# Binding a LytTR family regulator with a nanobody

## The target and its site

The target was a LytTR family transcriptional regulator from Azospirillum doebereinerae, and the sequence used may represent just one domain of the protein. The binder was a nanobody (VHH) of 116 residues, numbered sequentially along its chain and not by an antibody scheme.

Target sequence: MKLPLLRGKATVLIDIADVVCLTAQGHYSQATTSSATSLCPLTLAELERRIGLRLFMRVHRKHLVNLRHVDRVDGRWGLHLSGEQKLRIPIGREKVKIVRRLRAV

Starting nanobody: QVQLQESGGGLVQAGGSLRLSCVASGRIDSITLMVWFRQAPGKERKFVAAIRGSATYYAESVKGRFTISRDNAKNTVHLQMNSLKPEDTAVYYCHSLNIDTLEEYWGKGTQVTVSS

The site on the target took in strand residues K2, P4, L6, A10, T11, L13, L39 and P41, loop residues G8, K9, H27, Y28, L42 and T43, and helix residues E46 and R50. In the starting design, the nanobody's framework lay against target G8, K9 and A10. CDR1 touched target P41, CDR2 met H27, Y28, L39, P41 and E46, and CDR3 covered K2, P4, L13, L42 and R50.

Every structure here was computed, and every binding outcome was inferred from those structures without any measurement. Each variant was made from the best design up to that point, called the template, and was compared with it.

## CDR2 and CDR1 around target Y28

Relative to the starting template, Y57K was predicted to make the nanobody a much poorer binder. Binder Y57, in CDR2, had packed against target Y28 and L39, whereas the lysine variant could not be placed on the target with confidence. Those neighbors offered a largely nonpolar surface, so a flexible side chain ending in a positive charge was probably a poor match. The template was kept.

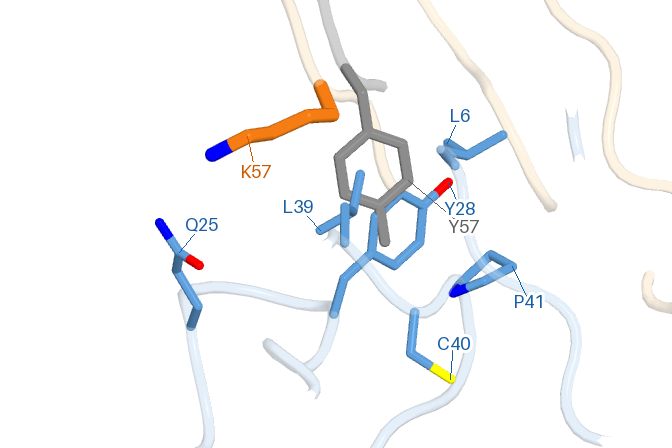
Close-up of Y57K near target Y28, L39 and P41, with the old side chain in gray, the new one in orange and target residues in blue. Each close-up shows one of several predicted models, with close polar atoms joined by dashes; some don't hold up in repeat predictions, and the text doesn't count them.

The variant combining T56Y and Y57K was expected to bind far less tightly than the template. Binder T56 had made no steady contact, Y57 had rested on target Y28 and L39, and again no reliable complex emerged after the change. Since Y57K alone had done comparable harm, this said little about tyrosine at 56, except that it did not rescue the lysine. Neither mutation was retained.

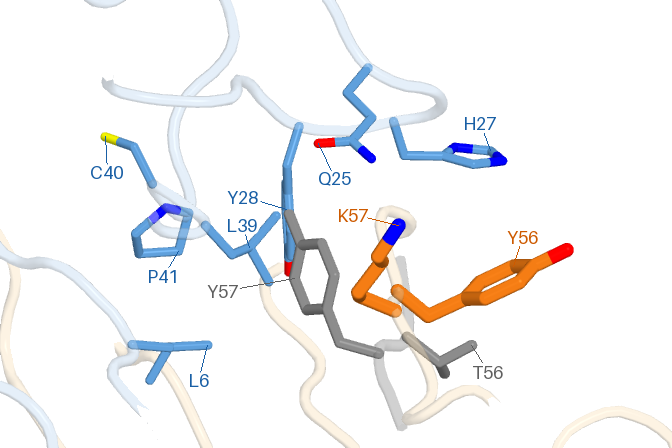
Close-up of T56Y and Y57K with target H27, Y28 and L39.

Following T32D, the target was predicted to be bound less well than by the template. Binder T32, in CDR1, had no steady partner on the target, yet the aspartate variant gave no trustworthy binding arrangement. The contacts did not explain this, although a new charge can disturb a loop without touching the target. T32 stayed.

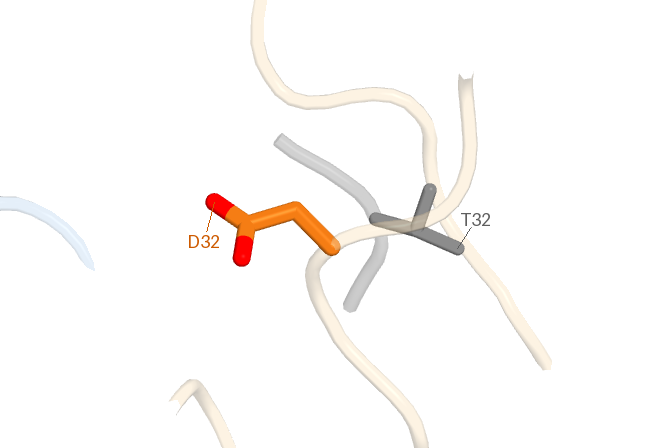
Close-up of T32D, with no target residue near enough to be drawn.

For A55G together with Y57T, the predicted change in binding was an increase. Binder A55 had packed against target H27 and Y28, while G55 formed a backbone hydrogen bond to Y28. The smaller, uncharged T57 still packed on target Y28 and L39, and binder T56 gained a backbone hydrogen bond to H27.

Glycine permits backbone angles that other residues resist, so the loop may have settled closer to the target. The credit could not be divided between the two mutations, and both entered the template.

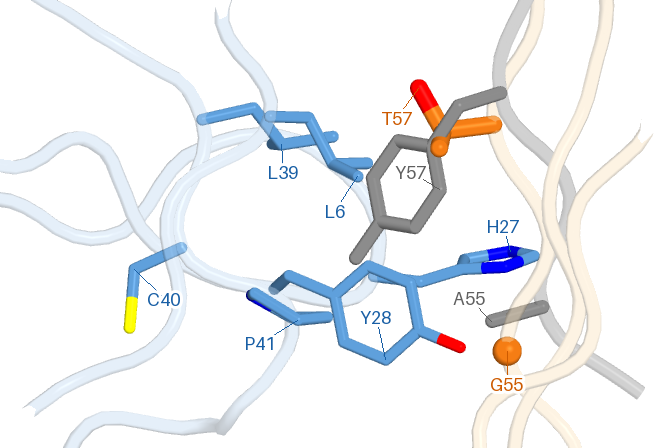
Close-up of A55G and Y57T with target H27, Y28 and L39.

## The target's strands and the CDR2 loop

Compared with this template, L97F gave a binder predicted to be about equivalent. Binder L97, in CDR3, had packed against target P4. The phenylalanine ring extended that contact to T11 and L13, and binder V35 came to rest on target L6. There was evidently room for a larger nonpolar group, but additional contact did not by itself improve the prediction. L97 was kept.

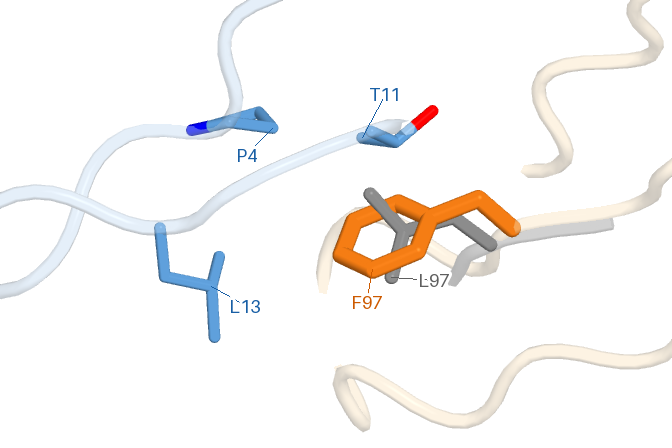
Close-up of L97F with target P4, T11 and L13.

The T56Y variant was expected to bind more tightly than the template. At this CDR2 position, the backbone hydrogen bond between T56 and target H27 gave way to packing of Y56 against the same histidine. A tyrosine ring offers a broad surface to an imidazole, which plausibly outweighed the lost bond. The same mutation had failed alongside Y57K, a reminder that a damaging partner can hide a useful change. Y56 joined the template.

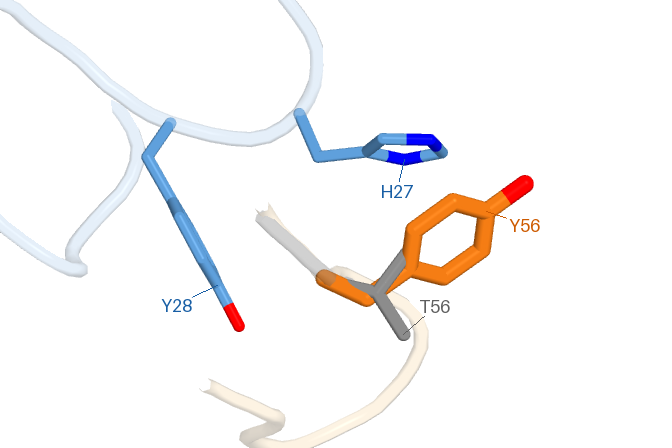
Close-up of T56Y with target H27 and Y28.

With G55P, the target was predicted to be bound much more weakly than by the template. Binder P55 preserved the glycine's backbone hydrogen bond to target Y28 and added packing against H27 and Y28. Elsewhere, binder L97 gained contact with target T11, while framework F47 lost contact with target L6. These changes hardly accounted for so large a drop. Proline's rigid backbone may have strained the loop and shifted the nanobody, and G55 was retained.

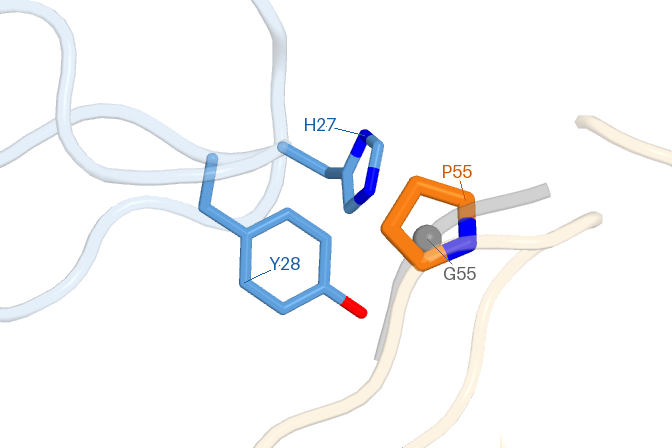
Close-up of G55P with target H27 and Y28.

For V35Y with R52F, the computed effect on binding was a large decrease. Binder V35, in CDR1, had only grazed target L6 and T11. R52, in CDR2, had made a backbone hydrogen bond to target Y28, a hydrogen bond to the backbone of P41 and a salt bridge with E46. The double variant had no dependable modelled position on the target.

Phenylalanine could supply neither arginine's charge nor its side-chain hydrogen bonds, and tyrosine at 35 may have been too bulky. Either mutation could have been responsible, and both were discarded.

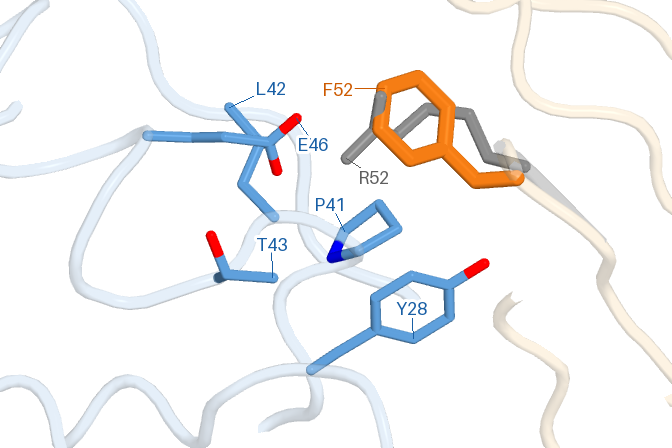
Close-up of R52F with target Y28, P41 and E46, with the variant laid onto the earlier design's pose.

Against the same template, G55L was predicted to make a far poorer binder. Like proline, leucine kept the backbone hydrogen bond to target Y28 and added packing on H27 and Y28. In CDR3, however, binder I99 lost its packing on target R50, and L102 lost its packing on target K2.

Proline's rigidity could not explain the leucine result. A reading that fitted alanine, glycine, proline and leucine alike was that position 55 had little room, so that larger side chains nudged the whole nanobody out of place. Glycine remained.

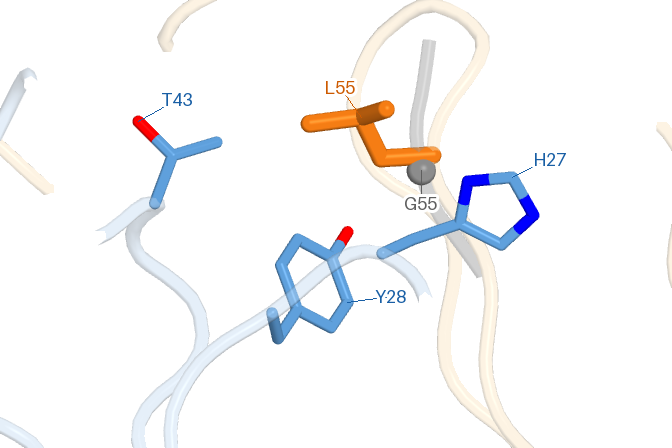
Close-up of G55L with target H27, Y28 and T43.

## CDR3 and CDR1 from target K2 to R50

The L102F variant was expected to bind the target more tightly than the template did. Binder L102, in CDR3, had packed against target K2 and L13, and phenylalanine kept these partners. Binder V35 also gained packing on target L6, although that had happened with L97F without benefit. More likely, the broad ring better covered the nonpolar surface formed by the target's leucine and the hydrocarbon part of its lysine. F102 was carried forward.

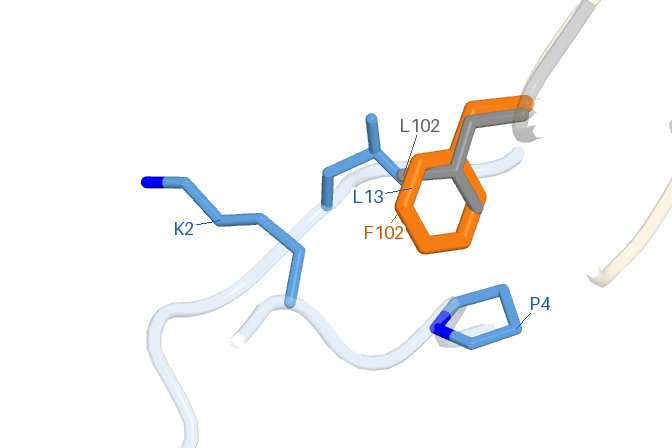
Close-up of L102F with target K2, P4 and L13.

When T32D was introduced into this template, the target was predicted to be bound less well. Neither threonine nor aspartate made steady contact with it, but binder R52 now lay close to target R50, bringing like charges together. That repulsion may have contributed, though how the aspartate led to it was unclear. As in the starting design, the effect appeared indirect, and T32 was kept.

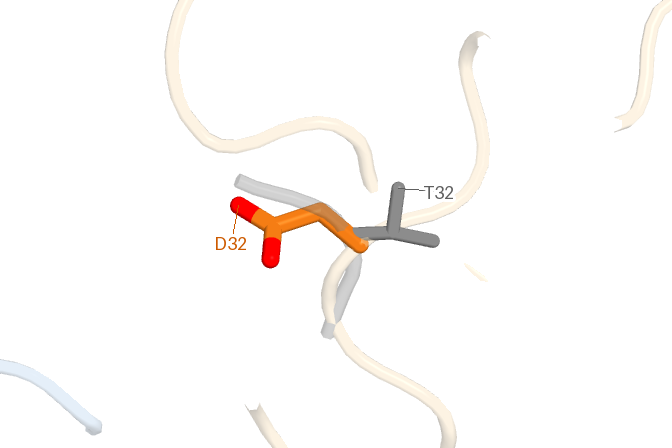
Close-up of T32D, where no target residue lies close enough to be shown.

For I99L with F102V, the predicted change in binding was a decrease. In CDR3, I99 had packed against target L42 and R50, whereas L99 touched P4 and L42. The short V102 kept contact with target L13 but no longer reached K2. Losing cover over the long side chains of target R50 and K2 was a plausible cause, though the two mutations were not separated. The template stayed unchanged.

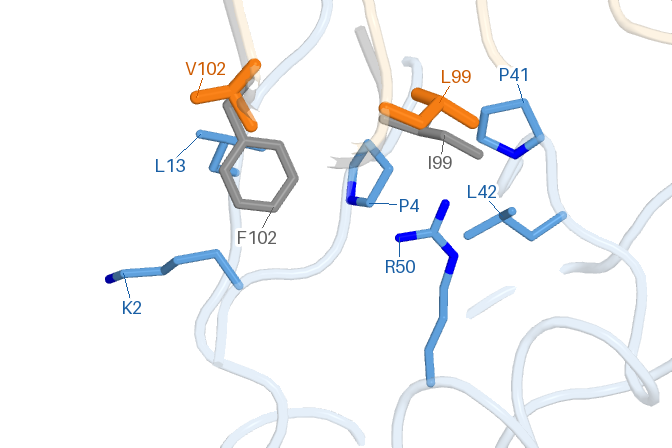
Close-up of I99L and F102V with target K2, P4, L13, L42 and R50.

## CDR2 and CDR1 along target H27, Y28 and R50

Relative to the template, I51T was predicted to leave the nanobody an equivalent binder. Binder I51, in CDR2, only brushed target Y28, and threonine did the same. With so little contact, a smaller and more polar side chain apparently made little difference to the interface. I51 was retained.

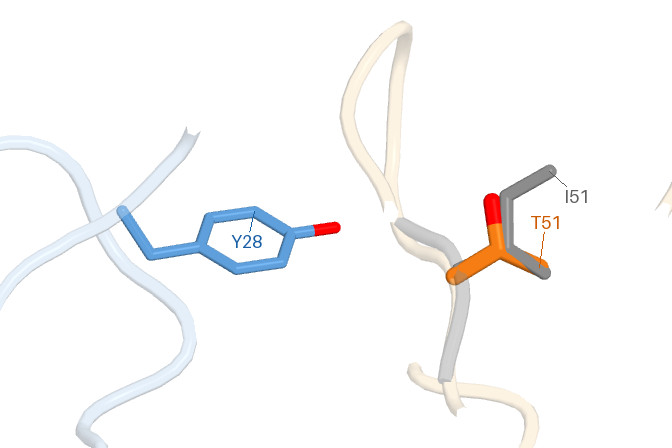
Close-up of I51T with target Y28.

The variant carrying T32D and T57K was expected to bind far less tightly than the template. Binder T32 had no steady contact, T57 had packed on target Y28 and L39, and the variant yielded no convincing complex. The drop exceeded that of T32D alone on this template, which pointed to the lysine as an added burden. Every variant with lysine at 57 had now fared badly, consistent with a mismatch between its charge and that nonpolar patch. Neither mutation was kept.

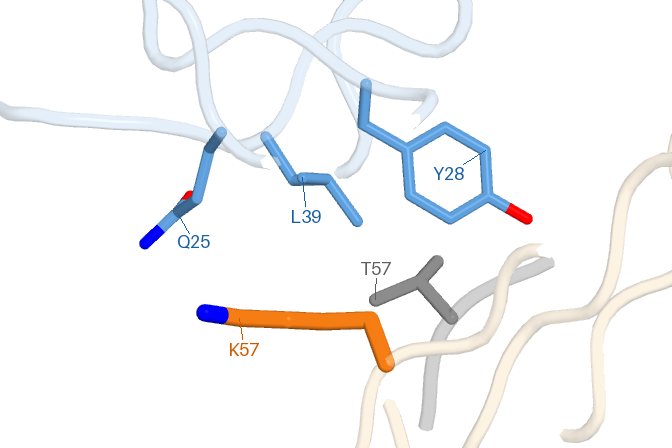
Close-up of T57K with target Q25, Y28 and L39.

Following S54G, the target was predicted to be bound about as well as by the template. Both serine and glycine at this CDR2 position made only glancing contact with target H27. The serine hydroxyl seemed to contribute little, and extra flexibility brought no evident benefit. S54 stayed.

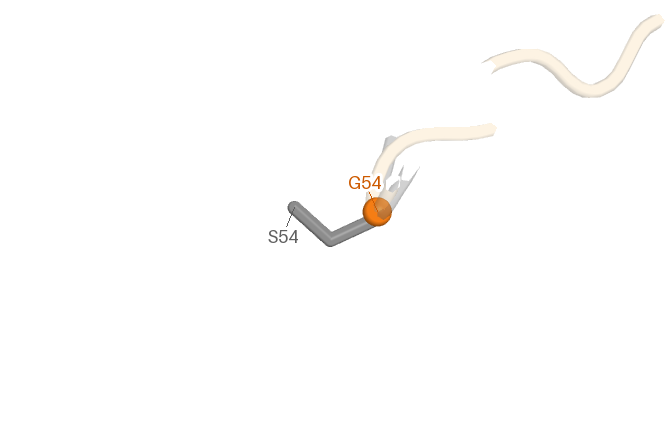
Close-up of S54G, with no target residue within drawing range.

For M34F, the computed binding showed essentially no change. Neither methionine nor phenylalanine at this CDR1 position had a steady contact with the target. This side chain usually points into a nanobody's core, where one large nonpolar residue may have stood in for another. The mutation was not adopted.

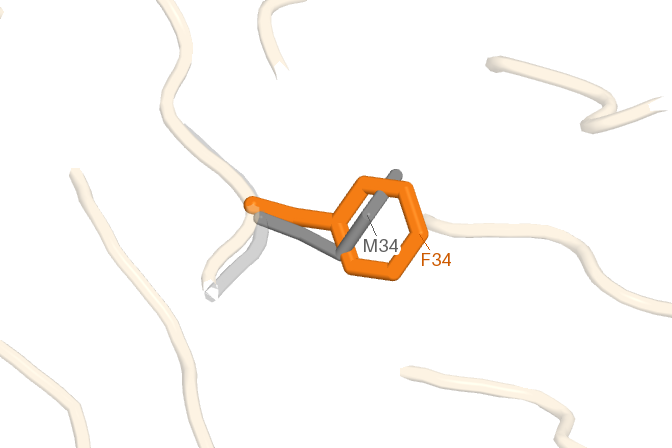
Close-up of M34F, with no target residue close enough to appear.

Combining M34F and S54G gave a binder predicted to be on a par with the template. Binder position 34 still had no steady target contact, and position 54 still only skimmed target H27. Two individually neutral mutations thus showed no sign of cooperating, and the template was kept.

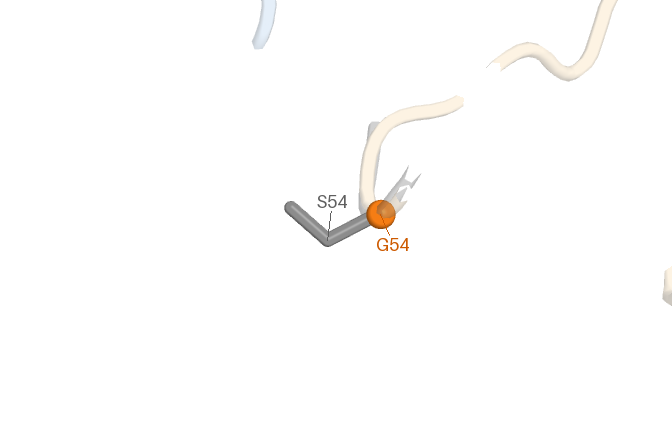
Close-up of S54G in the variant with M34F, with no target residue near enough to be drawn.

The I31S variant was expected to bind about as well as the template. Binder I31, in CDR1, had lightly touched target R50, while serine made no steady contact. Binder I99 gained packing against target P4. The isoleucine's marginal contact was apparently dispensable, but removing it offered no advantage, so I31 remained.

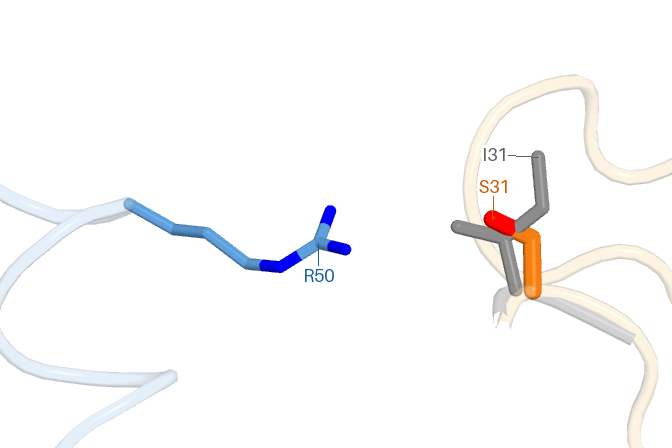
Close-up of I31S with target R50.

## The interface as a whole

The best design carried A55G, T56Y, Y57T and L102F. It was predicted to bind far better than the starting nanobody, although its modelled interface was only moderately confident.

Final nanobody: QVQLQESGGGLVQAGGSLRLSCVASGRIDSITLMVWFRQAPGKERKFVAAIRGSGYTYAESVKGRFTISRDNAKNTVHLQMNSLKPEDTAVYYCHSLNIDTFEEYWGKGTQVTVSS

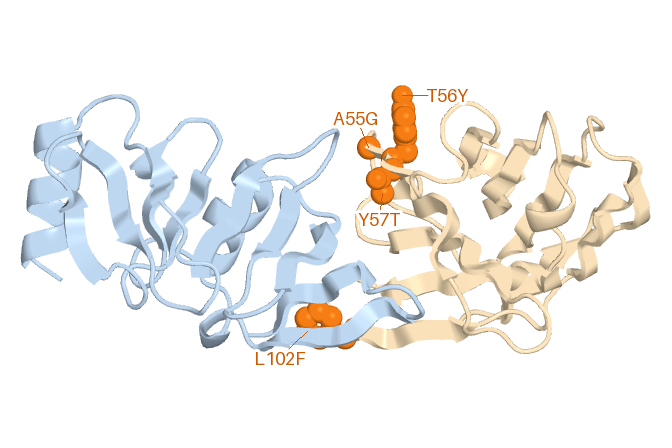
The whole final complex, with the target in pale blue, the binder in pale orange and the side chains that differ from the start as orange spheres.

Around target H27, Y28 and L39, the predictions favored a close-fitting CDR2, with glycine at binder position 55, a tyrosine ring at 56 and an uncharged residue such as threonine at 57. In CDR3 they favored phenylalanine at 102 over target K2 and L13, and accepted either leucine or phenylalanine at 97 over P4 and T11. They also supported keeping I99 against target L42 and R50, and R52 paired with target E46 and the P41 backbone, although these two were changed only alongside other mutations.

Other modelled contacts were never tested by mutation. Framework F37, E44, R45 and F47 held the target's L6 to A10 stretch, including a salt bridge from binder E44 to target K9. Binder L33 packed on target P41, H95 hydrogen-bonded to target T11, and D100 formed a salt bridge with target R50.

The substitutions tried at binder positions 31, 34, 51 and 54 made little predicted difference. The predictions argued against lysine at 57, proline or leucine at 55, aspartate at 32, and the pairs V35Y with R52F and I99L with F102V. Overall, they favored aromatic rings against target H27 and the K2 and L13 patch, complementary charges opposite K9, E46 and R50, and no added bulk at binder position 55.